Our target is a DUF3081 family protein from Shewanella.

Target sequence: MKNEIDIQWVLRVVNKINAEGEKLDGGYKLNGLTVTSDLEGYNISIEDGRCSLHIGFHNVYDFDYPDASAIENFMARMRQVASSTAD

Starting minibinder: SEEELEEIERRIEELIKEFEEKKEELEELIAKVEDEELAEKASDVLEMKSLSVEIALEDENLAVTENTVDWLQRNVDILNHWINKLKEKLAQ

Computed backbone of the complex, before any changes:
Amino acid sequence: MKNEIDIQWVLRVVNKINAEGEKLDGGYKLNGLTVTSDLEGYNISIEDGRCSLHIGFHNVYDFDYPDASAIENFMARMRQVASSTAD
Amino acid sequence: SEEELEEIERRIEELIKEFEEKKEELEELIAKVEDEELAEKASDVLEMKSLSVEIALEDENLAVTENTVDWLQRNVDILNHWINKLKEKLAQ
């Protein structure tokens, strides 16, 4: 079982990626993390190529990963974005 | 330039005001629509987008850039999308 994800913290990372990231078709990319959202505003996806974090209604999330090493790398990328400044 | 930065800040302020206005409008429409499934979906979207914008407004490190303008505009557009959906339902 994945420990409780702090959805507000995840949204802070998403906001930084949206604000500072490279604009792509349908999303933004920063620090190896790609954020996309659907057109109706239902879902937010954060992907690094191996892991996918999907956030939906009622703060329900789905985290898809192949192994523990992939989780560690994904979370390290997230923490790096969270600790950066938007100067 | 200083002029470009001031324009971006003005656009952000305008978009935040517009978001708040659309949030209030959507809340009123949600309360009126009788289709429970549609109302729940609209309410869920509004809740998530309100949280995302609230977090962005509290984040001292959020960049004052064209990306931020684009992101805020997309959030307003999403609320408008749902506003139009609910208005069409109520007009039936």
């Amino acid at each position: 079982m994945k420990n409780e994800i702090d959805i507000q913290w995840v949204l802070r990372v998403v906001n930084k990626i949206n604000a500072e990231g490279e604009k792509l078709d349908g999303g933004y990319k920063l620090n190896g993390l790609t954020v996309t959202s659907d057109l109706e505003g239902y879902n937010i996806s954060i992907e690094d190529g191996r892991c996918s974090l999907h956030i939906g209604f009622h703060n329900v999330y789905d985290f898809d990963y192949p192994d523990a090493s992939a989780i560690e790398n994904f979370m390290a990328r997230m923490r790096q974005v969270a600790s950066s400044t938007a100067d | 330039s200083e002029e470009e930065l001031e324009e971006i800040e003005r656009r952000i302020e305008e978009l935040i005001k517009e978001f708040e206005e659309k949030k209030e409008e959507l809340e009123e429409l949600i309360a009126k629509v009788e289709d429970e499934e549609l109302a729940e979906k609209a309410s869920d979207v509004l809740e998530m987008k309100s949280l995302s914008v609230e977090i962005a407004l509290e984040d001292e490190n959020l960049a004052v850039t064209e990306n931020t303008v684009d992101w805020l505009q997309r959030n307003v557009d999403i609320l408008n999308h749902w506003i139009n959906k609910l208005k069409e339902k109520l007009a039936q």

Nothing here has been measured; the structures and outcomes are all computed predictions.

Our first candidate, N67W in the binder, is predicted to weaken binding. N67 sits in the binder's third helix, where it hydrogen bonds to the backbone of target A19 and G21 and rests against A19 and Y28. With tryptophan there, the binder can no longer be placed reliably on the target. The large ring probably cannot fit where a small amide reaches the backbone, and we keep the starting design.

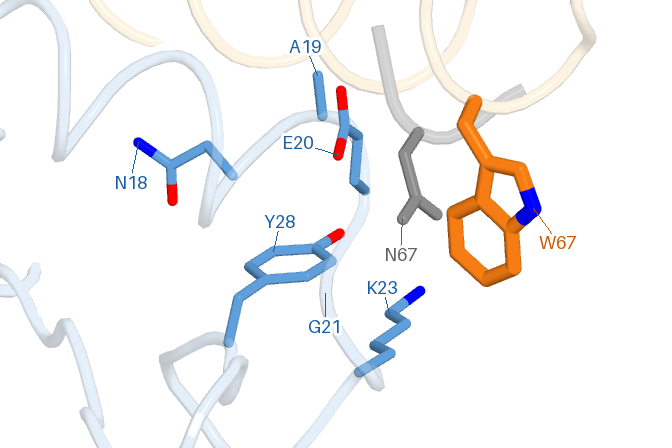
N67W is shown with the old side chain in gray, the new one in orange, and target residues including A19, G21 and Y28 in blue. In every panel, a dashed line is a polar contact in that particular model; only those that persist from model to model count as bonds in the text.

Upon N61D/N75Q, the complex is predicted to form about as readily as before. In the binder's loop, N61 leans on target T85, whereas aspartate only grazes target K16. Position 75, in the third helix, makes no lasting contact with either side chain, and binder V45 picks up target F57. Neither mutation is kept.

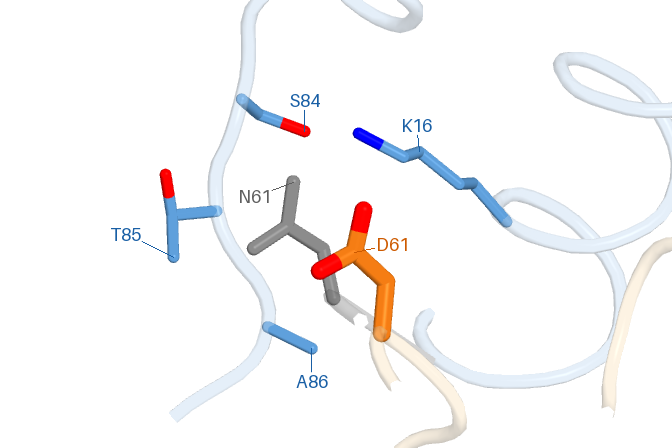
N61D is shown with target K16, S84, T85 and A86.

For M48L, the predicted outcome is essentially no change in affinity. This methionine in the binder's second helix only brushes target I44, I55 and G56. Leucine settles against target L11 and I44, and binder V45 meets target G41. The closer hydrophobic contact brings no evident benefit, so methionine stays.

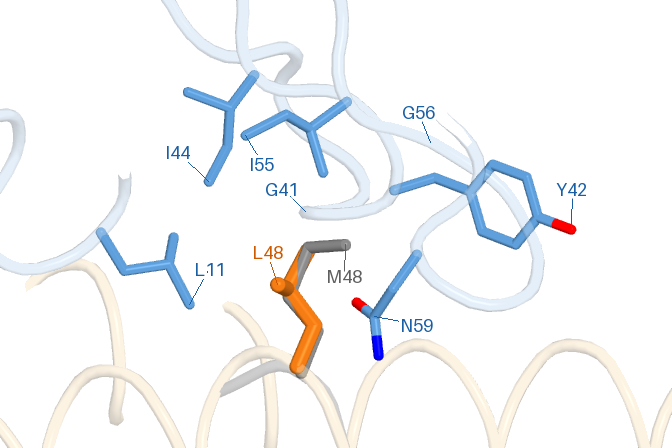
M48L is shown with target residues including L11, I44, I55 and G56.

D70Q in the binder is expected to leave binding much as it is. In the third helix, D70 forms a salt bridge with target K23. Glutamine lies against that lysine and hydrogen bonds to both it and target Y28, while binder N67 loses its bond to the backbone of target A19. Neutral hydrogen bonds seem able to stand in for the charge pair, but with no gain we keep aspartate.

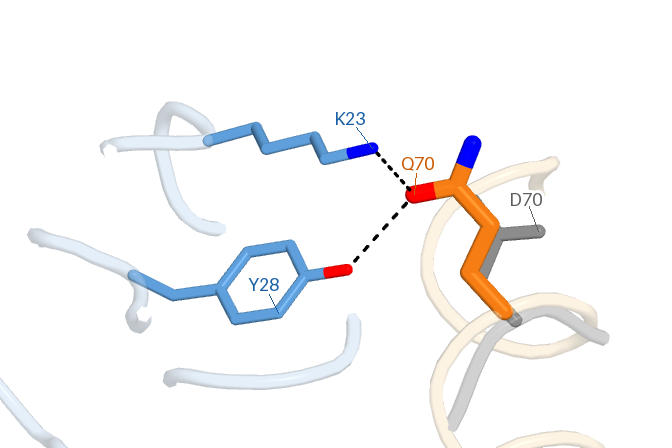
D70Q is shown with target K23 and Y28.

Upon L51N/L62A/D70R, the complex is predicted to form far less readily, and no dependable binding arrangement emerges. Beforehand, L51 in the second helix rests on target L11, loop residue L62 skims target A19, and D70 pairs with target K23. Removing hydrophobic surface could hurt, as could putting a positive charge beside a lysine. We cannot separate the effects, and all three mutations are dropped.

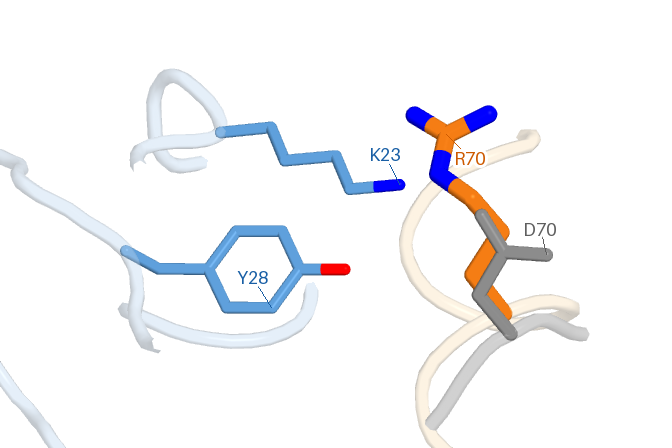
D70R is shown with target K23 and Y28.

For K49Q/W71M/H81R, the prediction is a large gain of affinity. In the third helix, arginine keeps histidine's contact with target E40 and adds a salt bridge, while flexible methionine replaces tryptophan against target N15 and N18. In the second helix, glutamine 49 makes less contact with target G41 than lysine does. Elsewhere, binder L51 reaches target Q8, binder S52 adds a hydrogen bond to target N15, and binder L62 meets target K16. A new charge pair and closer seating may both contribute, though no single mutation can take the credit. This candidate becomes the best design so far.

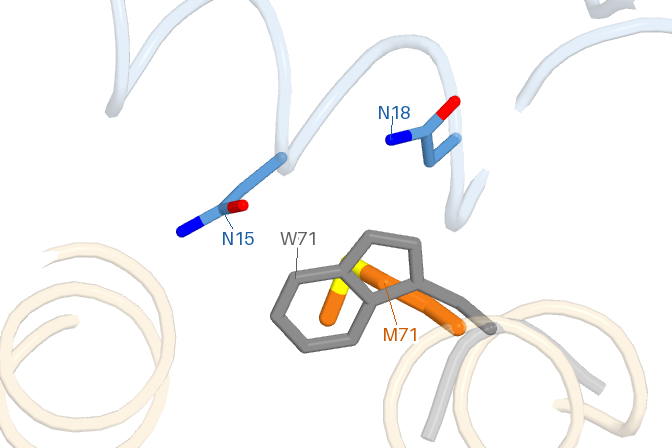
W71M is shown with target N15 and N18.

E40A/T65V in this new binder is predicted to weaken binding greatly. The binder's own E40, in the second helix, touches and hydrogen bonds to target H58, whereas alanine merely grazes target F57. In the loop, valine resembles threonine in shape but lacks the hydroxyl that bonds to the backbone of target A19. Binder N61 also lets go of target T85 and A86, and binder I55 of target Q8. New bonds from binder D44 and N67 to the target backbone apparently do not compensate, and we discard the pair.

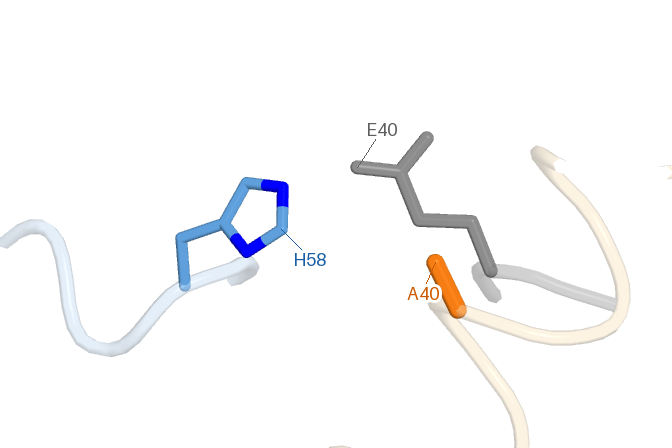
Binder E40A is shown with target H58.

Upon D44V/N67F, the complex is expected to form far less readily, and the binder's position becomes uncertain. D44, in the second helix, lies against target F57 and hydrogen bonds to target H58. N67 rests on target A19 and Y28 and bonds to the backbone of G21. Neither hydrophobic side chain can supply those bonds, and a ring at 67 may again be too bulky. Neither mutation goes forward.

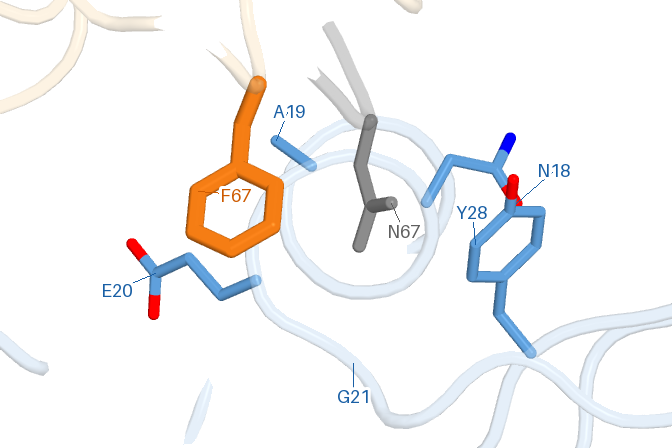
N67F is shown with target residues including A19, G21 and Y28.

For D44E/D70Q, the predicted outcome is a large loss of affinity. Glutamate stays on target F57 but loses the bond to H58, and position 70 gives up its faint contact with target K23 and Y28. Binder L62 and A63 leave target K16 and E20, and binder R81 loses its salt bridge. Because D70Q alone is tolerated in the starting design, suspicion falls on the longer acid at 44, although the background has changed. We drop both.

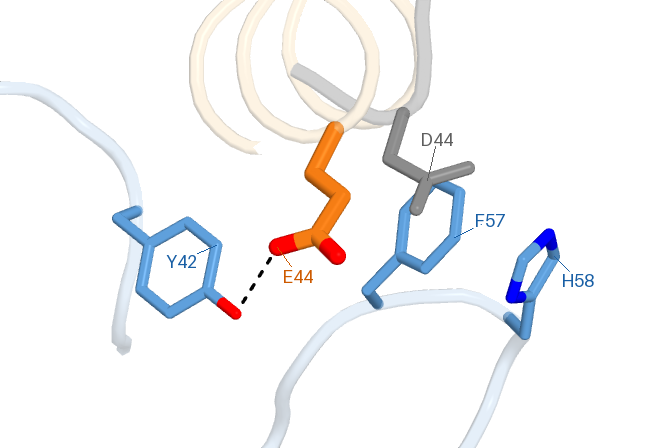
D44E is shown with target Y42, F57 and H58.

N61Q in the binder is predicted to weaken binding. In the best design so far, this loop asparagine rests on target T85, and its backbone hydrogen bonds to that of target A86. Glutamine holds neither contact. Binder L62 also leaves target K16, and the salt bridge from binder R81 to target E40 disappears. The amide chemistry is the same, so the extra length probably unsettles the loop, and the candidate is set aside.

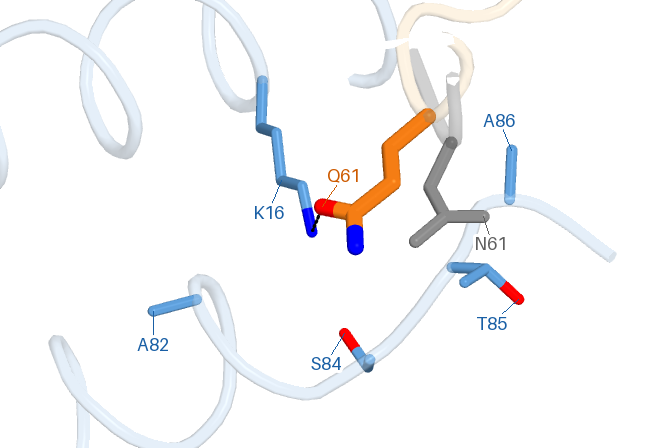
N61Q is shown with target residues including K16, T85 and A86.

Upon D44Y/N61D, the complex is predicted to form more readily. Where aspartate 44 reaches only target F57 and H58, tyrosine spreads across Y42, G56, F57, H58 and N59 and hydrogen bonds to the backbone of Y42 and G56. In the loop, D61 stays on target T85, and both it and binder D59 form salt bridges with target R12. Binder M48 gains target L11, while binder R81 loses its salt bridge. A broad ring with a polar tip appears well suited to this patch, though the added loop charge may help too. Both mutations enter the best design so far.

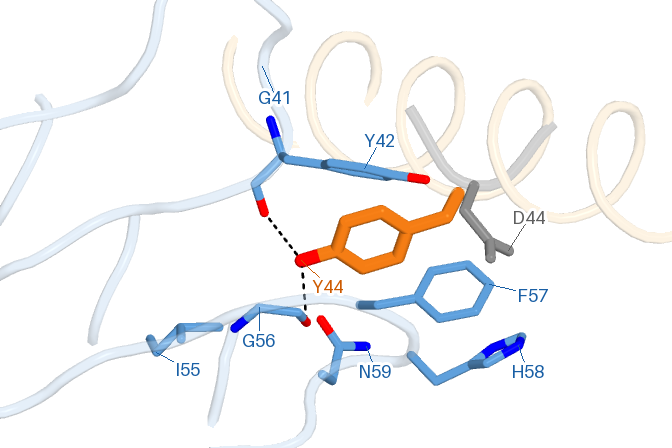
D44Y is shown with target residues including Y42, G56, F57, H58 and N59.

For L51R/T68M, the computed result is a large loss of affinity. Leucine 51 lies against target Q8 and L11, but arginine keeps only L11. Position 68, in the third helix, hardly reaches target A19 either way. Binder D59 and D61 both lose their salt bridges to target R12, even as binder I55 gains target N15 and binder D70 pairs with target K23. A long, charged side chain may disturb the fit along this target helix, and we keep neither mutation.

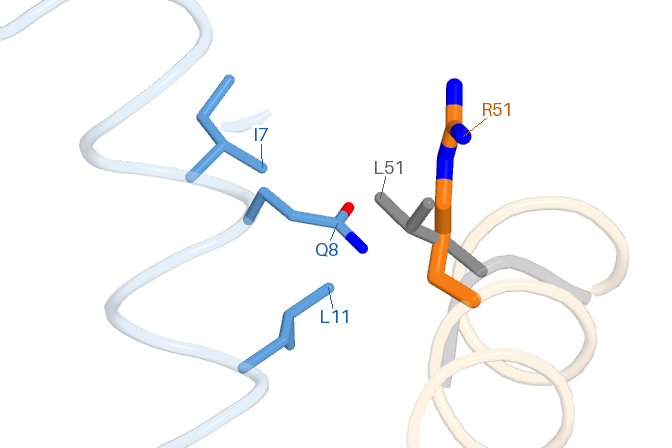
L51R is shown with target I7, Q8 and L11.

Y44N/R74K in the binder is expected to weaken binding. Asparagine touches target F57 and H58 and hydrogen bonds to H58, but gives up tyrosine's wider coverage and backbone bonds. In the third helix, R74 lies on target Y28 and hydrogen bonds to it, while lysine scarcely reaches it. Losing either the aromatic ring or the flat guanidinium group could explain the result, so Y44 and R74 stay.

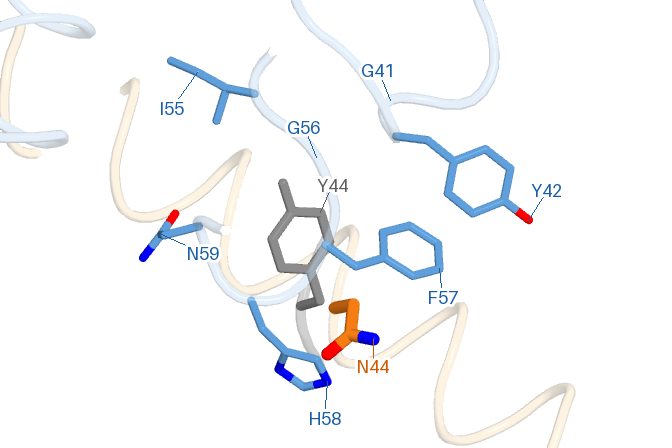
Y44N is shown with target residues including Y42, G56, F57 and H58.

Upon L51I/D70N, the complex is predicted to form far less readily. Isoleucine retains target L11 but loses Q8, and position 70 only brushes target Y28 before and after. Binder Y44 comes away from target H58, while target R12 loses its packing with binder D59 and its salt bridge with binder D61. Isoleucine branches closer to the backbone than leucine, so shape may matter here as well as hydrophobicity, although D70N could contribute. The pair is discarded.

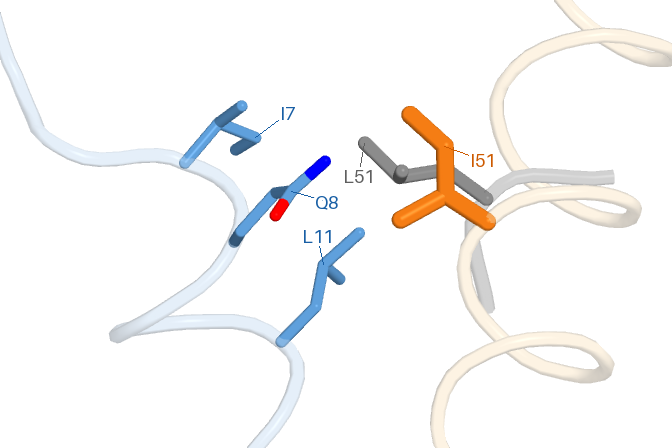
L51I is shown with target I7, Q8 and L11.

For binder E40A alone, the prediction is little or no change in affinity. In the best design so far, this glutamate only skims target F57 and H58, and alanine still skims F57, so there is little to lose. That points toward T65V as the cause of the earlier E40A/T65V loss, with the caution that the glutamate has a hydrogen bond in that older design. We retain glutamate.

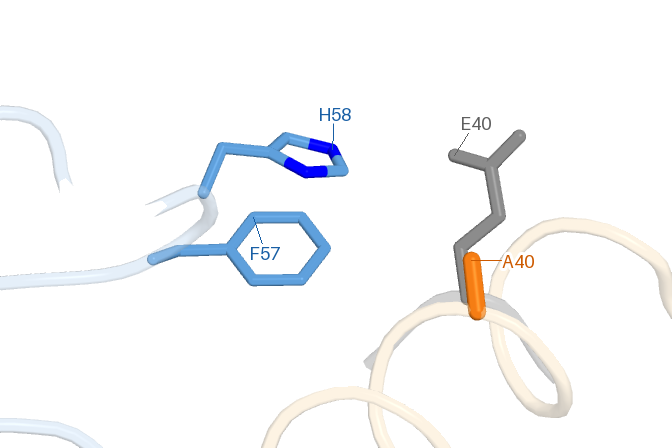
Binder E40A is shown with target F57 and H58.

W82H in the binder is predicted to strengthen binding. At this third-helix position, both tryptophan and histidine offer a ring NH, and both hydrogen bond to the backbone of target E40 and rest against target Y42. Binder Y44 actually loses its bond to the backbone of target Y42. The gain belongs to this single mutation, but the contacts do not explain it. The candidate becomes the best design so far.

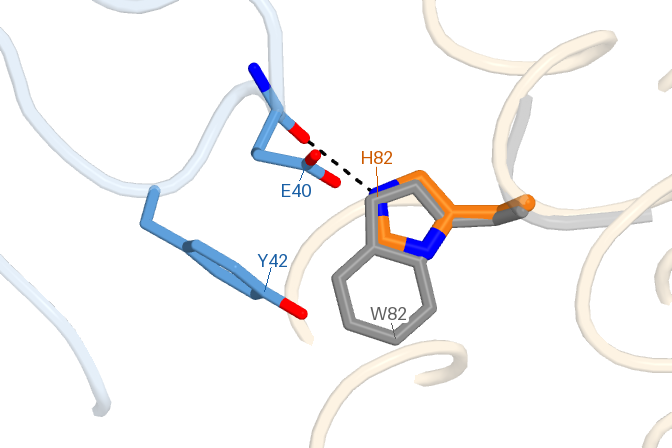
W82H is shown with target E40 and Y42.

Upon D61V/R74K, the complex is expected to form far less readily. Valine touches target T85 and A86 but lacks aspartate's backbone bond to A86, and neighbouring binder L62 comes off target N15, K16 and A19. Lysine again loses arginine's hold on target Y28. Binder N67, D70 and I78 gain contacts, apparently too little to compensate. A displaced loop and the loss at Y28 are both plausible causes, and neither mutation is kept.

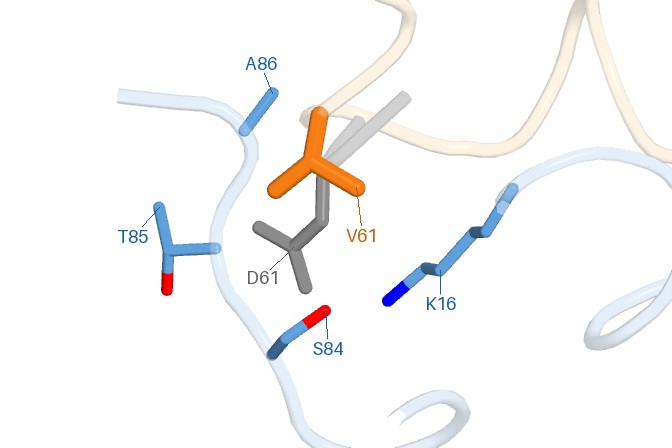
D61V is shown with target K16, S84, T85 and A86.

For Y44I/K85G, the predicted outcome is a loss of affinity. Isoleucine covers only target F57 and H58 and cannot make tyrosine's bond to the backbone of G56. Glycine removes the salt bridge from binder K85 to target E40 and may also loosen the third helix. Binder M48 loses target I7, and binder D61 no longer rests on target T85. Either mutation could be responsible, and we drop both.

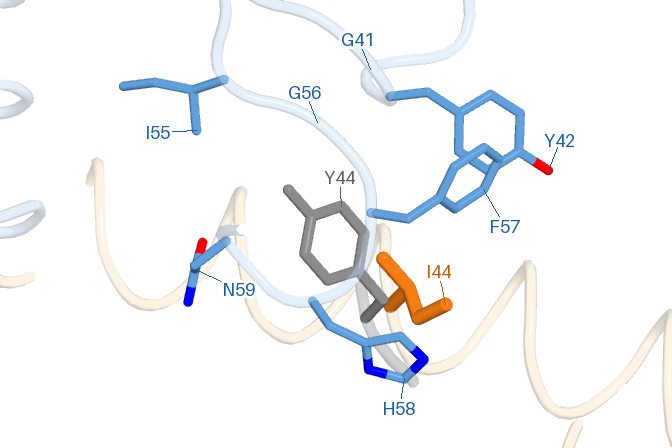
Y44I is shown with target residues including Y42, G56, F57 and H58.

The best design overall therefore carries D44Y/K49Q/N61D/W71M/H81R/W82H. It is predicted to bind far better than the starting design, with a confidently modelled interface.

Final sequence: SEEELEEIERRIEELIKEFEEKKEELEELIAKVEDEELAEKASYVLEMQSLSVEIALEDEDLAVTENTVDMLQRNVDILNRHINKLKEKLAQ

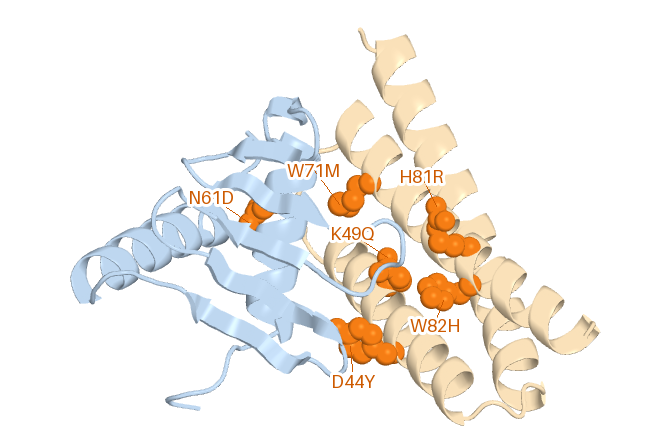
The final complex is shown with the target in pale blue, the binder in pale orange, and the side chains that differ from the start as orange spheres.

So what does this target want? On the binder's second helix, the predictions favor tyrosine at 44, covering target Y42 and G56 through N59, and leucine at 51, against target Q8 and L11. In the loop, they favor an acid at 59 facing target R12, a short polar residue at 61 beside target T85 and A86, leucine at 62 on target N15, K16 and A19, and a hydroxyl at 65 for the backbone of target A19.

On the third helix, they favor a small amide at 67 for the backbone of target G21, methionine at 71 against target N15 and N18, and arginine at 74 on target Y28. Around target E40, they favor basic side chains at 81 and 85 and histidine at 82.

The predictions argue against tryptophan at 67 and glutamine at 61, each tested alone. Less directly, because these mutations come in combinations, they argue against phenylalanine at 67, valine at 61 or 65, lysine at 74, and giving up the tyrosine at 44 or the leucine at 51, even for isoleucine.